Client: Which surface of the target does this minibinder cover? The target is an ImmA/IrrE family metallo-endopeptidase from Corynebacterium.

Target sequence: MINVEALIDVAQARGYLIRWHRGGPKAAWFPHCNKISIRVGMTDAETLCSLAHELGHAHYGDPPGHHGLQETRADRFAARLLISPVEYAAAEQIYGPHPARIAHELGVTTHLITMWQDHYLRKEAF

Starting binder, 65 residues: MTEVERRSREIIESAKALLRELRREIEEARRRGRTDPIAAFQLRVLEGGIPRIYRLAREALRQAQ

Computed backbone of the complex, before any changes:
Amino acid sequence: MINVEALIDVAQARGYLIRWHRGGPKAAWFPHCNKISIRVGMTDAETLCSLAHELGHAHYGDPPGHHGLQETRADRFAARLLISPVEYAAAEQIYGPHPARIAHELGVTTHLITMWQDHYLRKEAF
Amino acid sequence: MTEVERRSREIIESAKALLRELRREIEEARRRGRTDPIAAFQLRVLEGGIPRIYRLAREALRQAQ
């Protein structure tokens, strides 16, 4: 089971400040002060994926705000971090390629599984 | 061999192949995780996959009956 607290520990070990906010975006990256802010009241899967996404922005040193290519890159970072290809294959064998069912099994958001399917399976084919 | 028996064998062999592949990924992540906290976290994700693959295989075997 993927644990939000474990990912927070990784972020803190990398020197990032973790804060929580109400309302607004699911999460935000503030490069000026090395801060990641996460919205309260989300499911564990949403919290985990939002934190992984912001860690992607931090990893690449992205500027503040939402920029299309940088958002896609942050989503790919989160997918690589949270989704094992082997575990995905196991879930797909049982549930078929249905994003919501696979997401529930793997403890991530449906959005992240859709990103995985669109990018990882198609681009990593040999 | 019955259809249930054939399907069950296929499920077991697939799970074994997935576990072999997962063990390879775990070894790679363990090497990287010695110096990279991101890779160390990925190792924890991968290690959780072992019990998950067993559980998924058991569910698939149940559905084959």

Consultant: It covers a mostly helical surface. The target's Ala6, Leu7, Val10, Leu81 and Leu82 form a hydrophobic patch around binder Phe41. Its Val86, Ala90 and Ile94 form a nonpolar strip, and its Glu87 and Glu105 pair with binder Arg52. Every structure and binding effect here is computed, not measured.

Client: With the starting design as our baseline, is G49S likely to make the binder stickier?

Consultant: No, it is predicted to be far less sticky. Gly49, in the binder's second helix, only grazes target Glu87. Serine packs against that glutamate and hydrogen-bonds to it, so the loss suggests there is little room here for a side chain, even one that adds a bond.

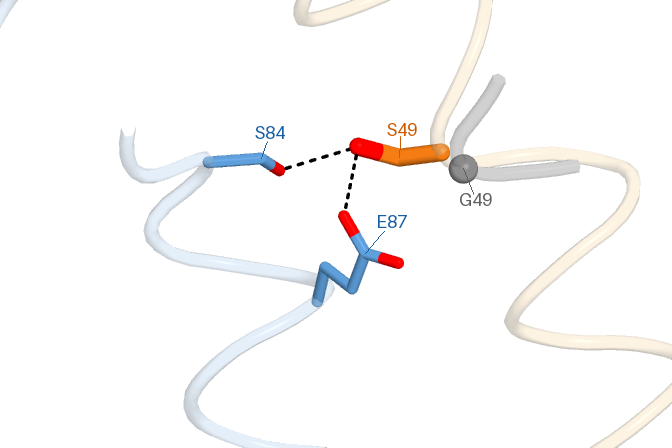
G49S near target Ser84 and Glu87, with the old side chain in gray, the new in orange and target residues in blue. The close-ups each come from a single predicted structure, whose polar contacts are dashed; the text counts only contacts that most of the models share.

Client: What is the expected outcome of D36P/I53R?

Consultant: Probably much diminished binding. In the baseline, the binder's loop residue Asp36 forms a salt bridge with target Arg14, and Ile53 lightly brushes target Val86 and Ala90. The mutant cannot be placed reliably on the target. Losing the bridge or bringing a charge to the nonpolar strip could each be responsible.

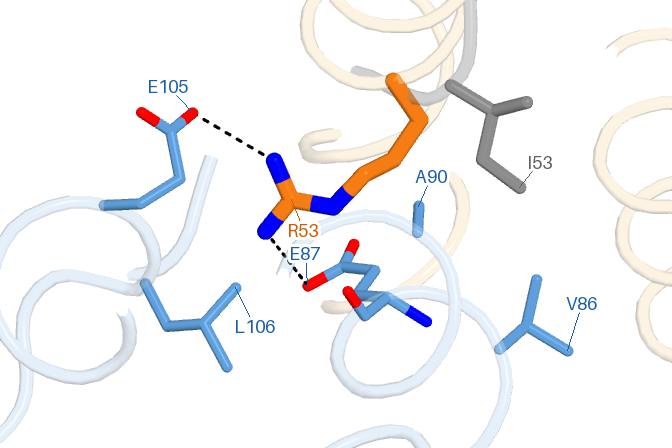
I53R with target Val86, Glu87, Ala90, Glu105 and Leu106.

Client: Would R9A/E28R be preferred over the baseline?

Consultant: No, neither is predicted to bind better. Both positions lie in the binder's first helix and make no lasting contact with the target before or after, which may explain the tolerance.

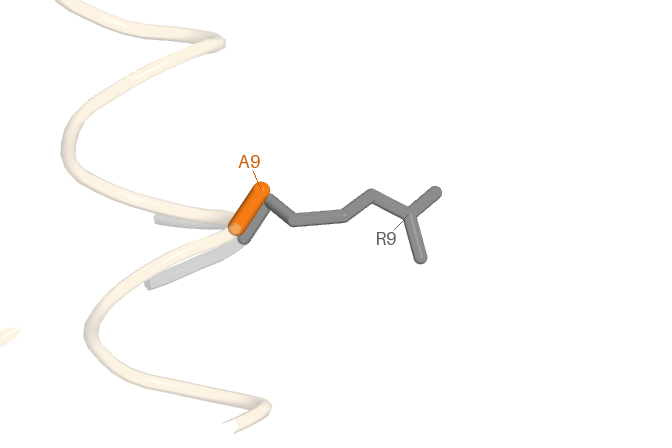
R9A, with no target residue close enough to be drawn.

Client: Would swapping the baseline for F41V/E59W improve our hit?

Consultant: No, a large setback is predicted. Valine at 41 reaches target Ile2 but gives up the ring's contacts with Ala6 and Leu82. Trp59 keeps the contact with target Ile94 and adds Tyr95, while binder Gln42 loses its hydrogen bond to the backbone of target Arg80. An underfilled hydrophobic patch is plausible, though neither mutation is isolated.

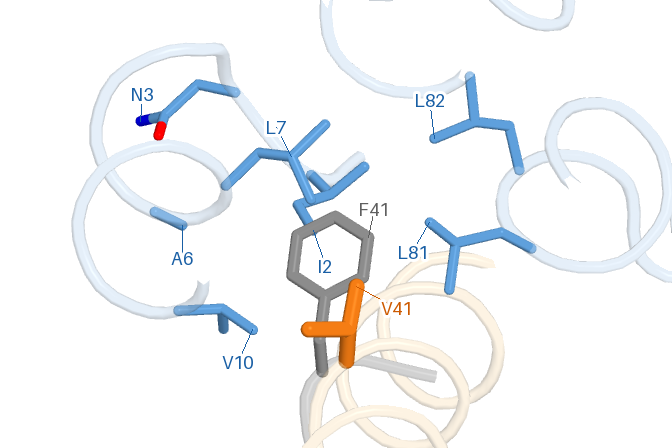
F41V among target Ile2, Ala6, Leu7, Val10, Leu81 and Leu82.

Client: Is R44V/L56I likely to make the binder stickier?

Consultant: No, it is modelled as less sticky. Val44 rests against target Ala6, which arginine hardly reaches. Ile56 keeps target Ala90 and Glu105 and trades Tyr95 for Ala91 and Ile94, and binder Glu25 gains a hydrogen bond to target Ser84. These contacts don't explain the loss, though both new residues are beta-branched, which can disfavor a helix.

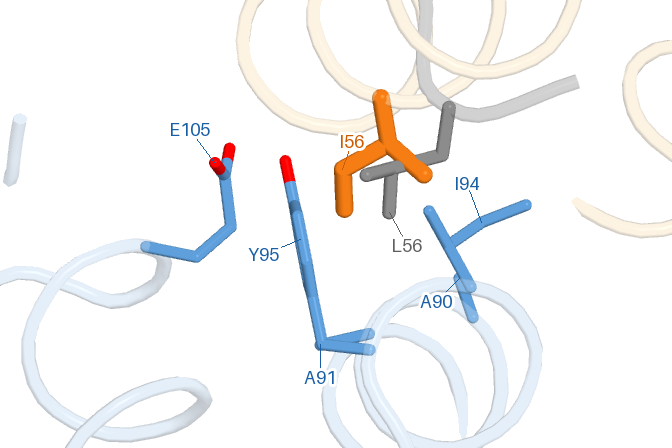
L56I beside target Ala90, Ala91, Ile94, Tyr95 and Glu105.

Client: What should we expect from E25L/G49D?

Consultant: Much weaker predicted binding, with no dependable bound arrangement. In the baseline, Glu25 skims target Ser84, Pro85 and Val86, and Gly49 lies by target Glu87. Aspartate would put bulk and a like charge beside that glutamate, which fits the serine result, although E25L may contribute.

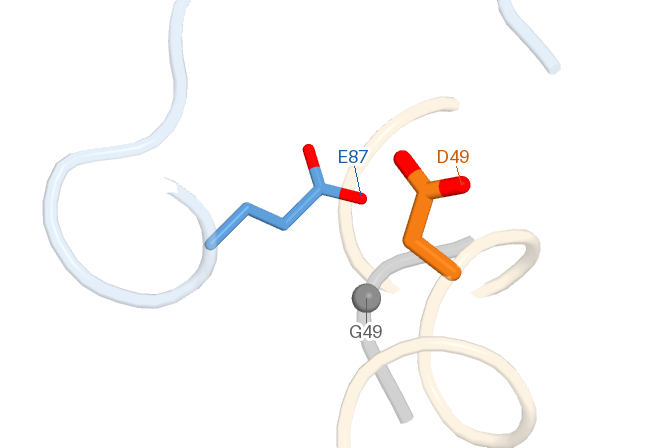
G49D next to target Glu87.

Client: Would I38K/F41Y be preferred for engaging the target?

Consultant: No, the baseline is predicted to bind far better. Ile38, early in the second helix, leans on target Arg14, whereas lysine lies against target Phe77, perhaps repelled by the arginine. Tyr41 holds target Leu7, Val10 and Leu81 but loses Ala6 and Leu82. Both mutations add polarity near the hydrophobic patch, and either could be costly.

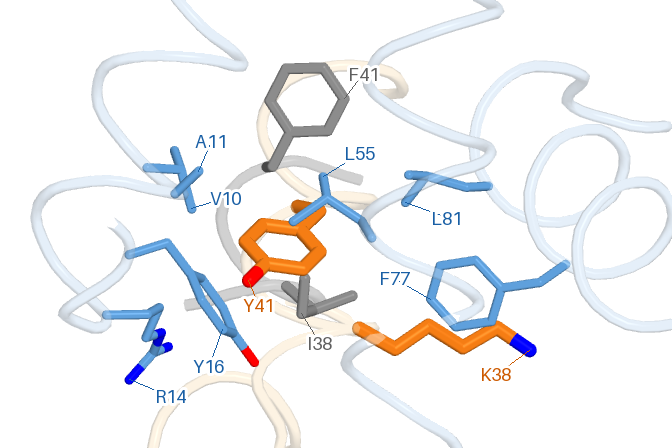
F41Y and I38K with target Val10, Arg14, Phe77 and Leu81.

Client: Would moving to E25M/A60L improve our hit?

Consultant: No, it is a lateral change in predicted binding. Met25 turns a glancing contact into packing against target Pro85, and Leu60 adds target Gln93 to alanine's contact with Ile94. The extra contact brings no evident benefit.

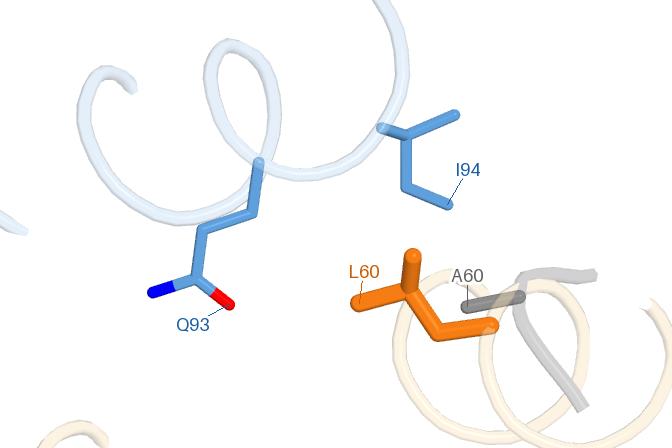
A60L beside target Gln93 and Ile94.

Client: Is G49R/Q63L likely to make the binder stickier?

Consultant: No, it is expected to be far less sticky. The original Gly49 and Gln63 only just reach target Glu87 and Ile94, respectively, and the mutant has no trustworthy placement. Arginine could in principle pair with Glu87, yet all three mutants replacing Gly49 fare badly. That points to size more than charge, although only serine is tested alone.

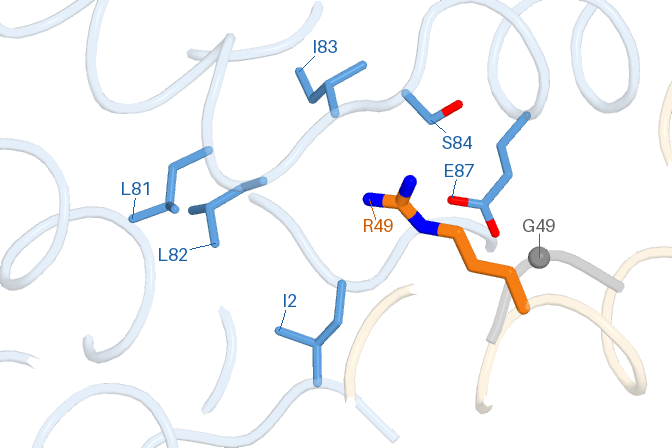
G49R with target Ile2, Leu81, Leu82, Ser84 and Glu87.

Client: What is the expected outcome of A60L alone?

Consultant: Probably unchanged binding. Leucine sits against target Ile94 as alanine does, and binder Glu25 picks up a hydrogen bond to target Ser84. This position, late in the second helix, seems to accept bulk without rewarding it.

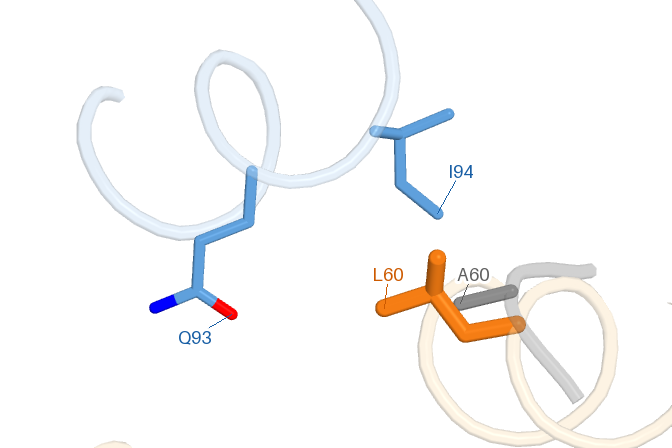
A60L with target Gln93 and Ile94.

Client: Would Q42M/R52L be preferred over the baseline?

Consultant: No, their predicted binding is about equal. Met42 keeps target Leu81 but loses the bond to Arg80's backbone. Leu52 gives up salt bridges to target Glu87 and Glu105 and a backbone hydrogen bond, instead packing against both glutamates, Ala90, Ala91 and Ile94. Binder Arg55 also gains a hydrogen bond to target Tyr95. The new contacts may offset the lost ones.

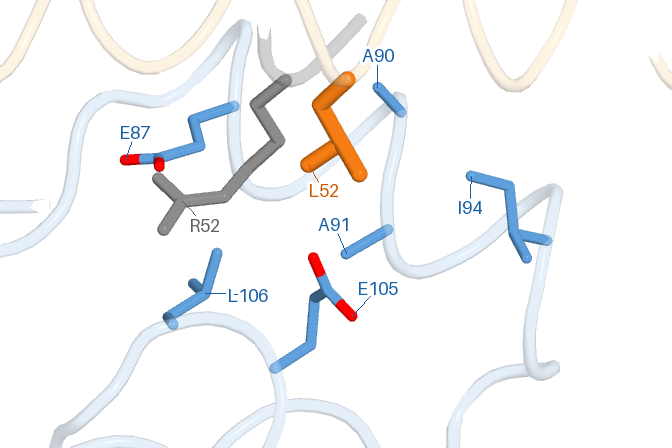
R52L among target Glu87, Ala90, Ala91, Ile94 and Glu105.

Client: Would swapping in L22V improve our hit?

Consultant: No, the prediction is a large setback. Both leucine and valine at this first-helix position touch target Val86, so the contacts leave it unexplained. The shorter, beta-branched valine may support the binder's own fold less well.

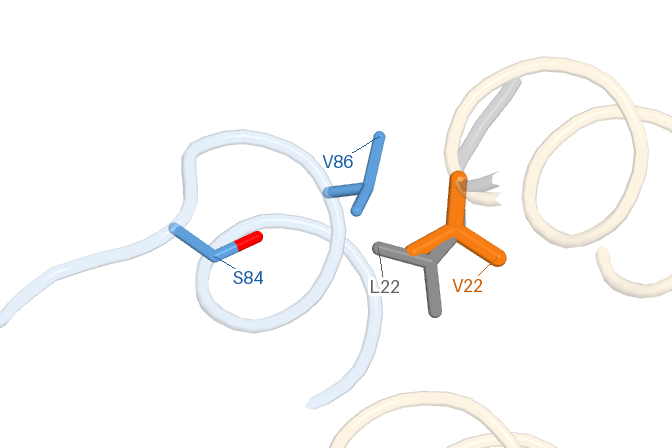
L22V near target Ser84 and Val86.

Client: Is L56S likely to make the binder stickier?

Consultant: No, predicted binding is about unchanged. Leucine's packing against target Ala90, Tyr95 and Glu105 gives way to a hydrogen bond with Gln93 and contact with Ile94. Binder Ala15 now meets target Val86, while binder Gln42 loses target Leu81 and binder Arg55 loses its bridge to Glu105. The binder appears to settle into a different, comparable fit.

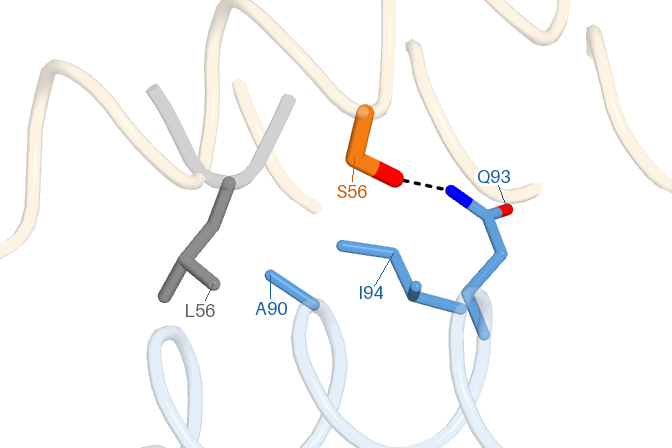
L56S, with the old binder laid onto the new pose, near target Ala90, Gln93 and Ile94.

Client: What is the expected outcome of E59L?

Consultant: Improved binding is predicted, and this mutant becomes the baseline. Position 59, in the second helix, lies against target Ile94 before and after, and leucine is plausibly a better partner for that nonpolar side chain than a charged glutamate. The gain comes even though binder Gln42 loses its bond to target Arg80.

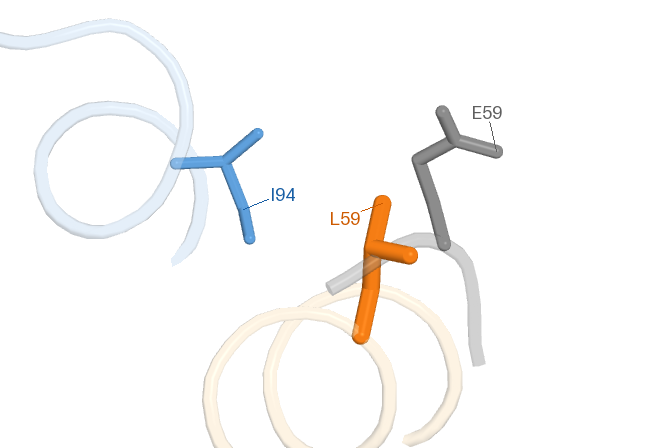
E59L beside target Ile94.

Client: Would V4A/A15S be preferred over this new baseline?

Consultant: No, the baseline is predicted to bind better. In the first helix, Ala4 loses valine's faint contact with target Gln93. Ala15 packs against target Val86, whereas serine merely grazes Gln93, although binder Glu21 gains contact with Val86. Losing a small nonpolar contact may matter, but the two mutations aren't separated.

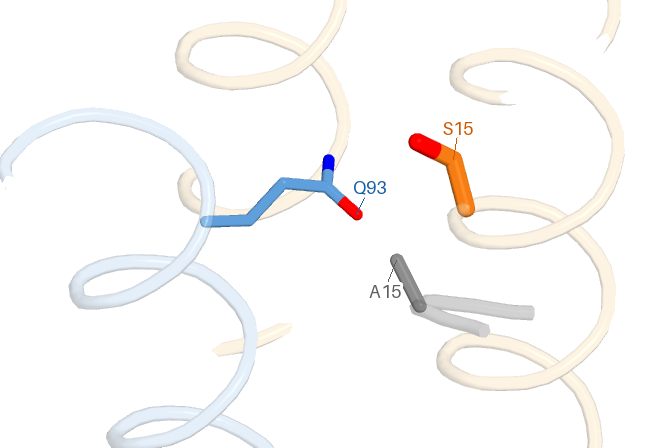
A15S near target Gln93, with the old binder laid onto the new pose.

Client: Would switching to E25R/F41Y improve our hit?

Consultant: No, it is computed to be a lateral change. Position 25 has no consistent target contact with either side chain. Tyr41 touches the same five patch residues as phenylalanine, while binder Val45 loses target Ile2.

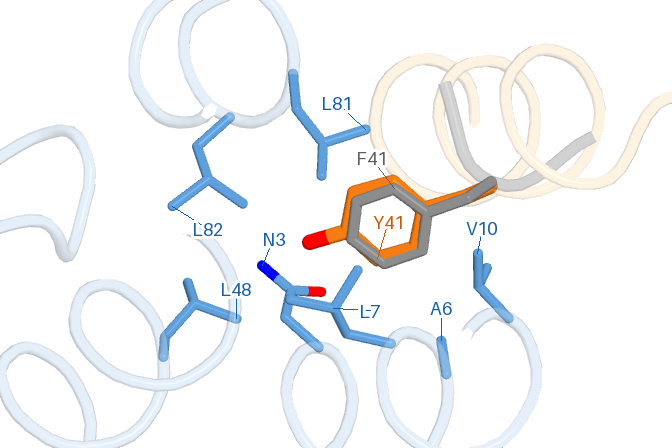
F41Y among target Ala6, Leu7, Val10, Leu81 and Leu82.

Client: Is F41Y alone likely to make the binder stickier?

Consultant: No, it is predicted to be less sticky. The ring keeps the same partners and binder Gln42 regains its bond to target Arg80, so the contacts show no cause. A hydroxyl may be unwelcome in such a nonpolar patch. By comparison, E25R seems to offset that cost in the previous mutant, without any steady contact of its own.

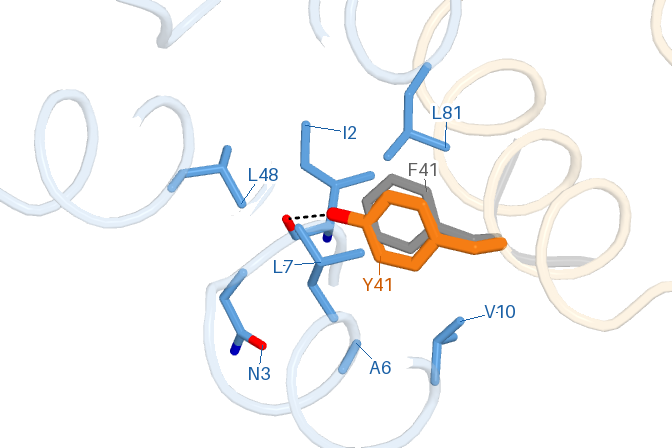
F41Y with target Ile2, Ala6, Leu7, Val10 and Leu81.

Client: What is the expected outcome of S14R/P37L?

Consultant: Binding is predicted to improve, and both mutations are kept. Binder Ser14 only brushes target Val86 and Phe126 in the baseline, while arginine there forms a salt bridge with target Glu124 and lies against Phe126. Leu37, at the start of the second helix, touches target Ala13 and Arg14 just as proline does. The new bridge is an appealing explanation, but neither mutation is tested alone.

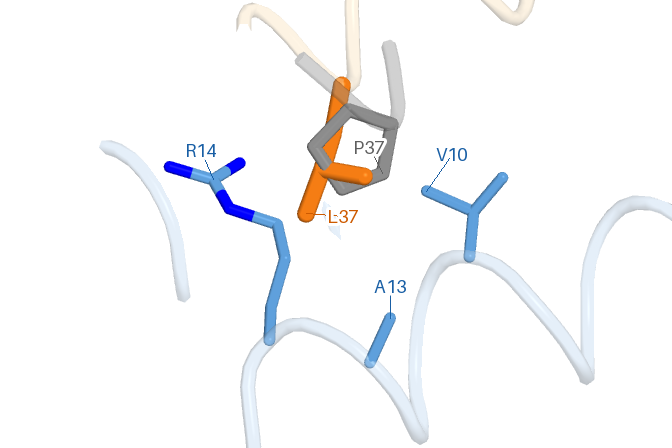
P37L beside target Val10, Ala13 and Arg14.

Client: Which design is best overall?

Consultant: The one carrying S14R/P37L/E59L. It is predicted to bind far better than the starting design, and its interface is modelled with confidence.

Final sequence: MTEVERRSREIIERAKALLRELRREIEEARRRGRTDLIAAFQLRVLEGGIPRIYRLARLALRQAQ

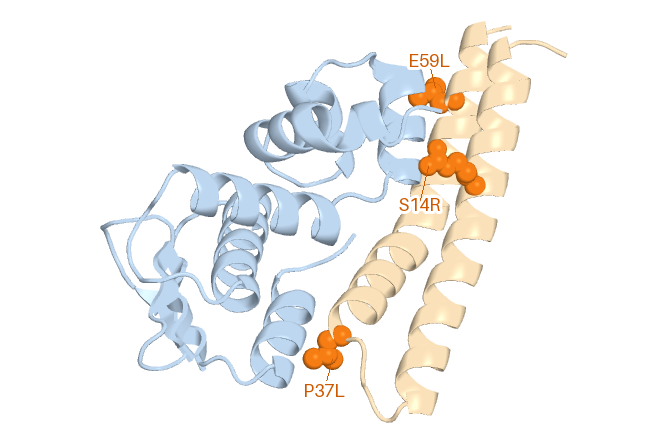
The whole final complex, with the target in pale blue, the binder in pale orange and side chains that differ from the start as orange spheres.

Client: What does this target want from a binder?

Consultant: The predictions favor phenylalanine at binder position 41 for the hydrophobic patch, glycine at 49 beside target Glu87, leucine at 22, and leucine at 59 against target Ile94. As a pair, they favor arginine at 14, reaching target Glu124, and leucine at 37. Binder Ile11, Ala15, Leu18 and Ile53 give nonpolar cover around target Val86. Binder Arg52 and Arg55 meet the target's glutamates, though leucine at 52 is tolerated alongside Q42M, as are serine at 56 and leucine at 60 individually.

They disfavor side chains at 49, valine at 22 and tyrosine alone at 41. With less certainty, because the mutations come in pairs, they also disfavor valine at 41 and positive charge at 38 or 53. Matching a side chain's size and polarity to its surroundings appears to count for more than simply adding contacts.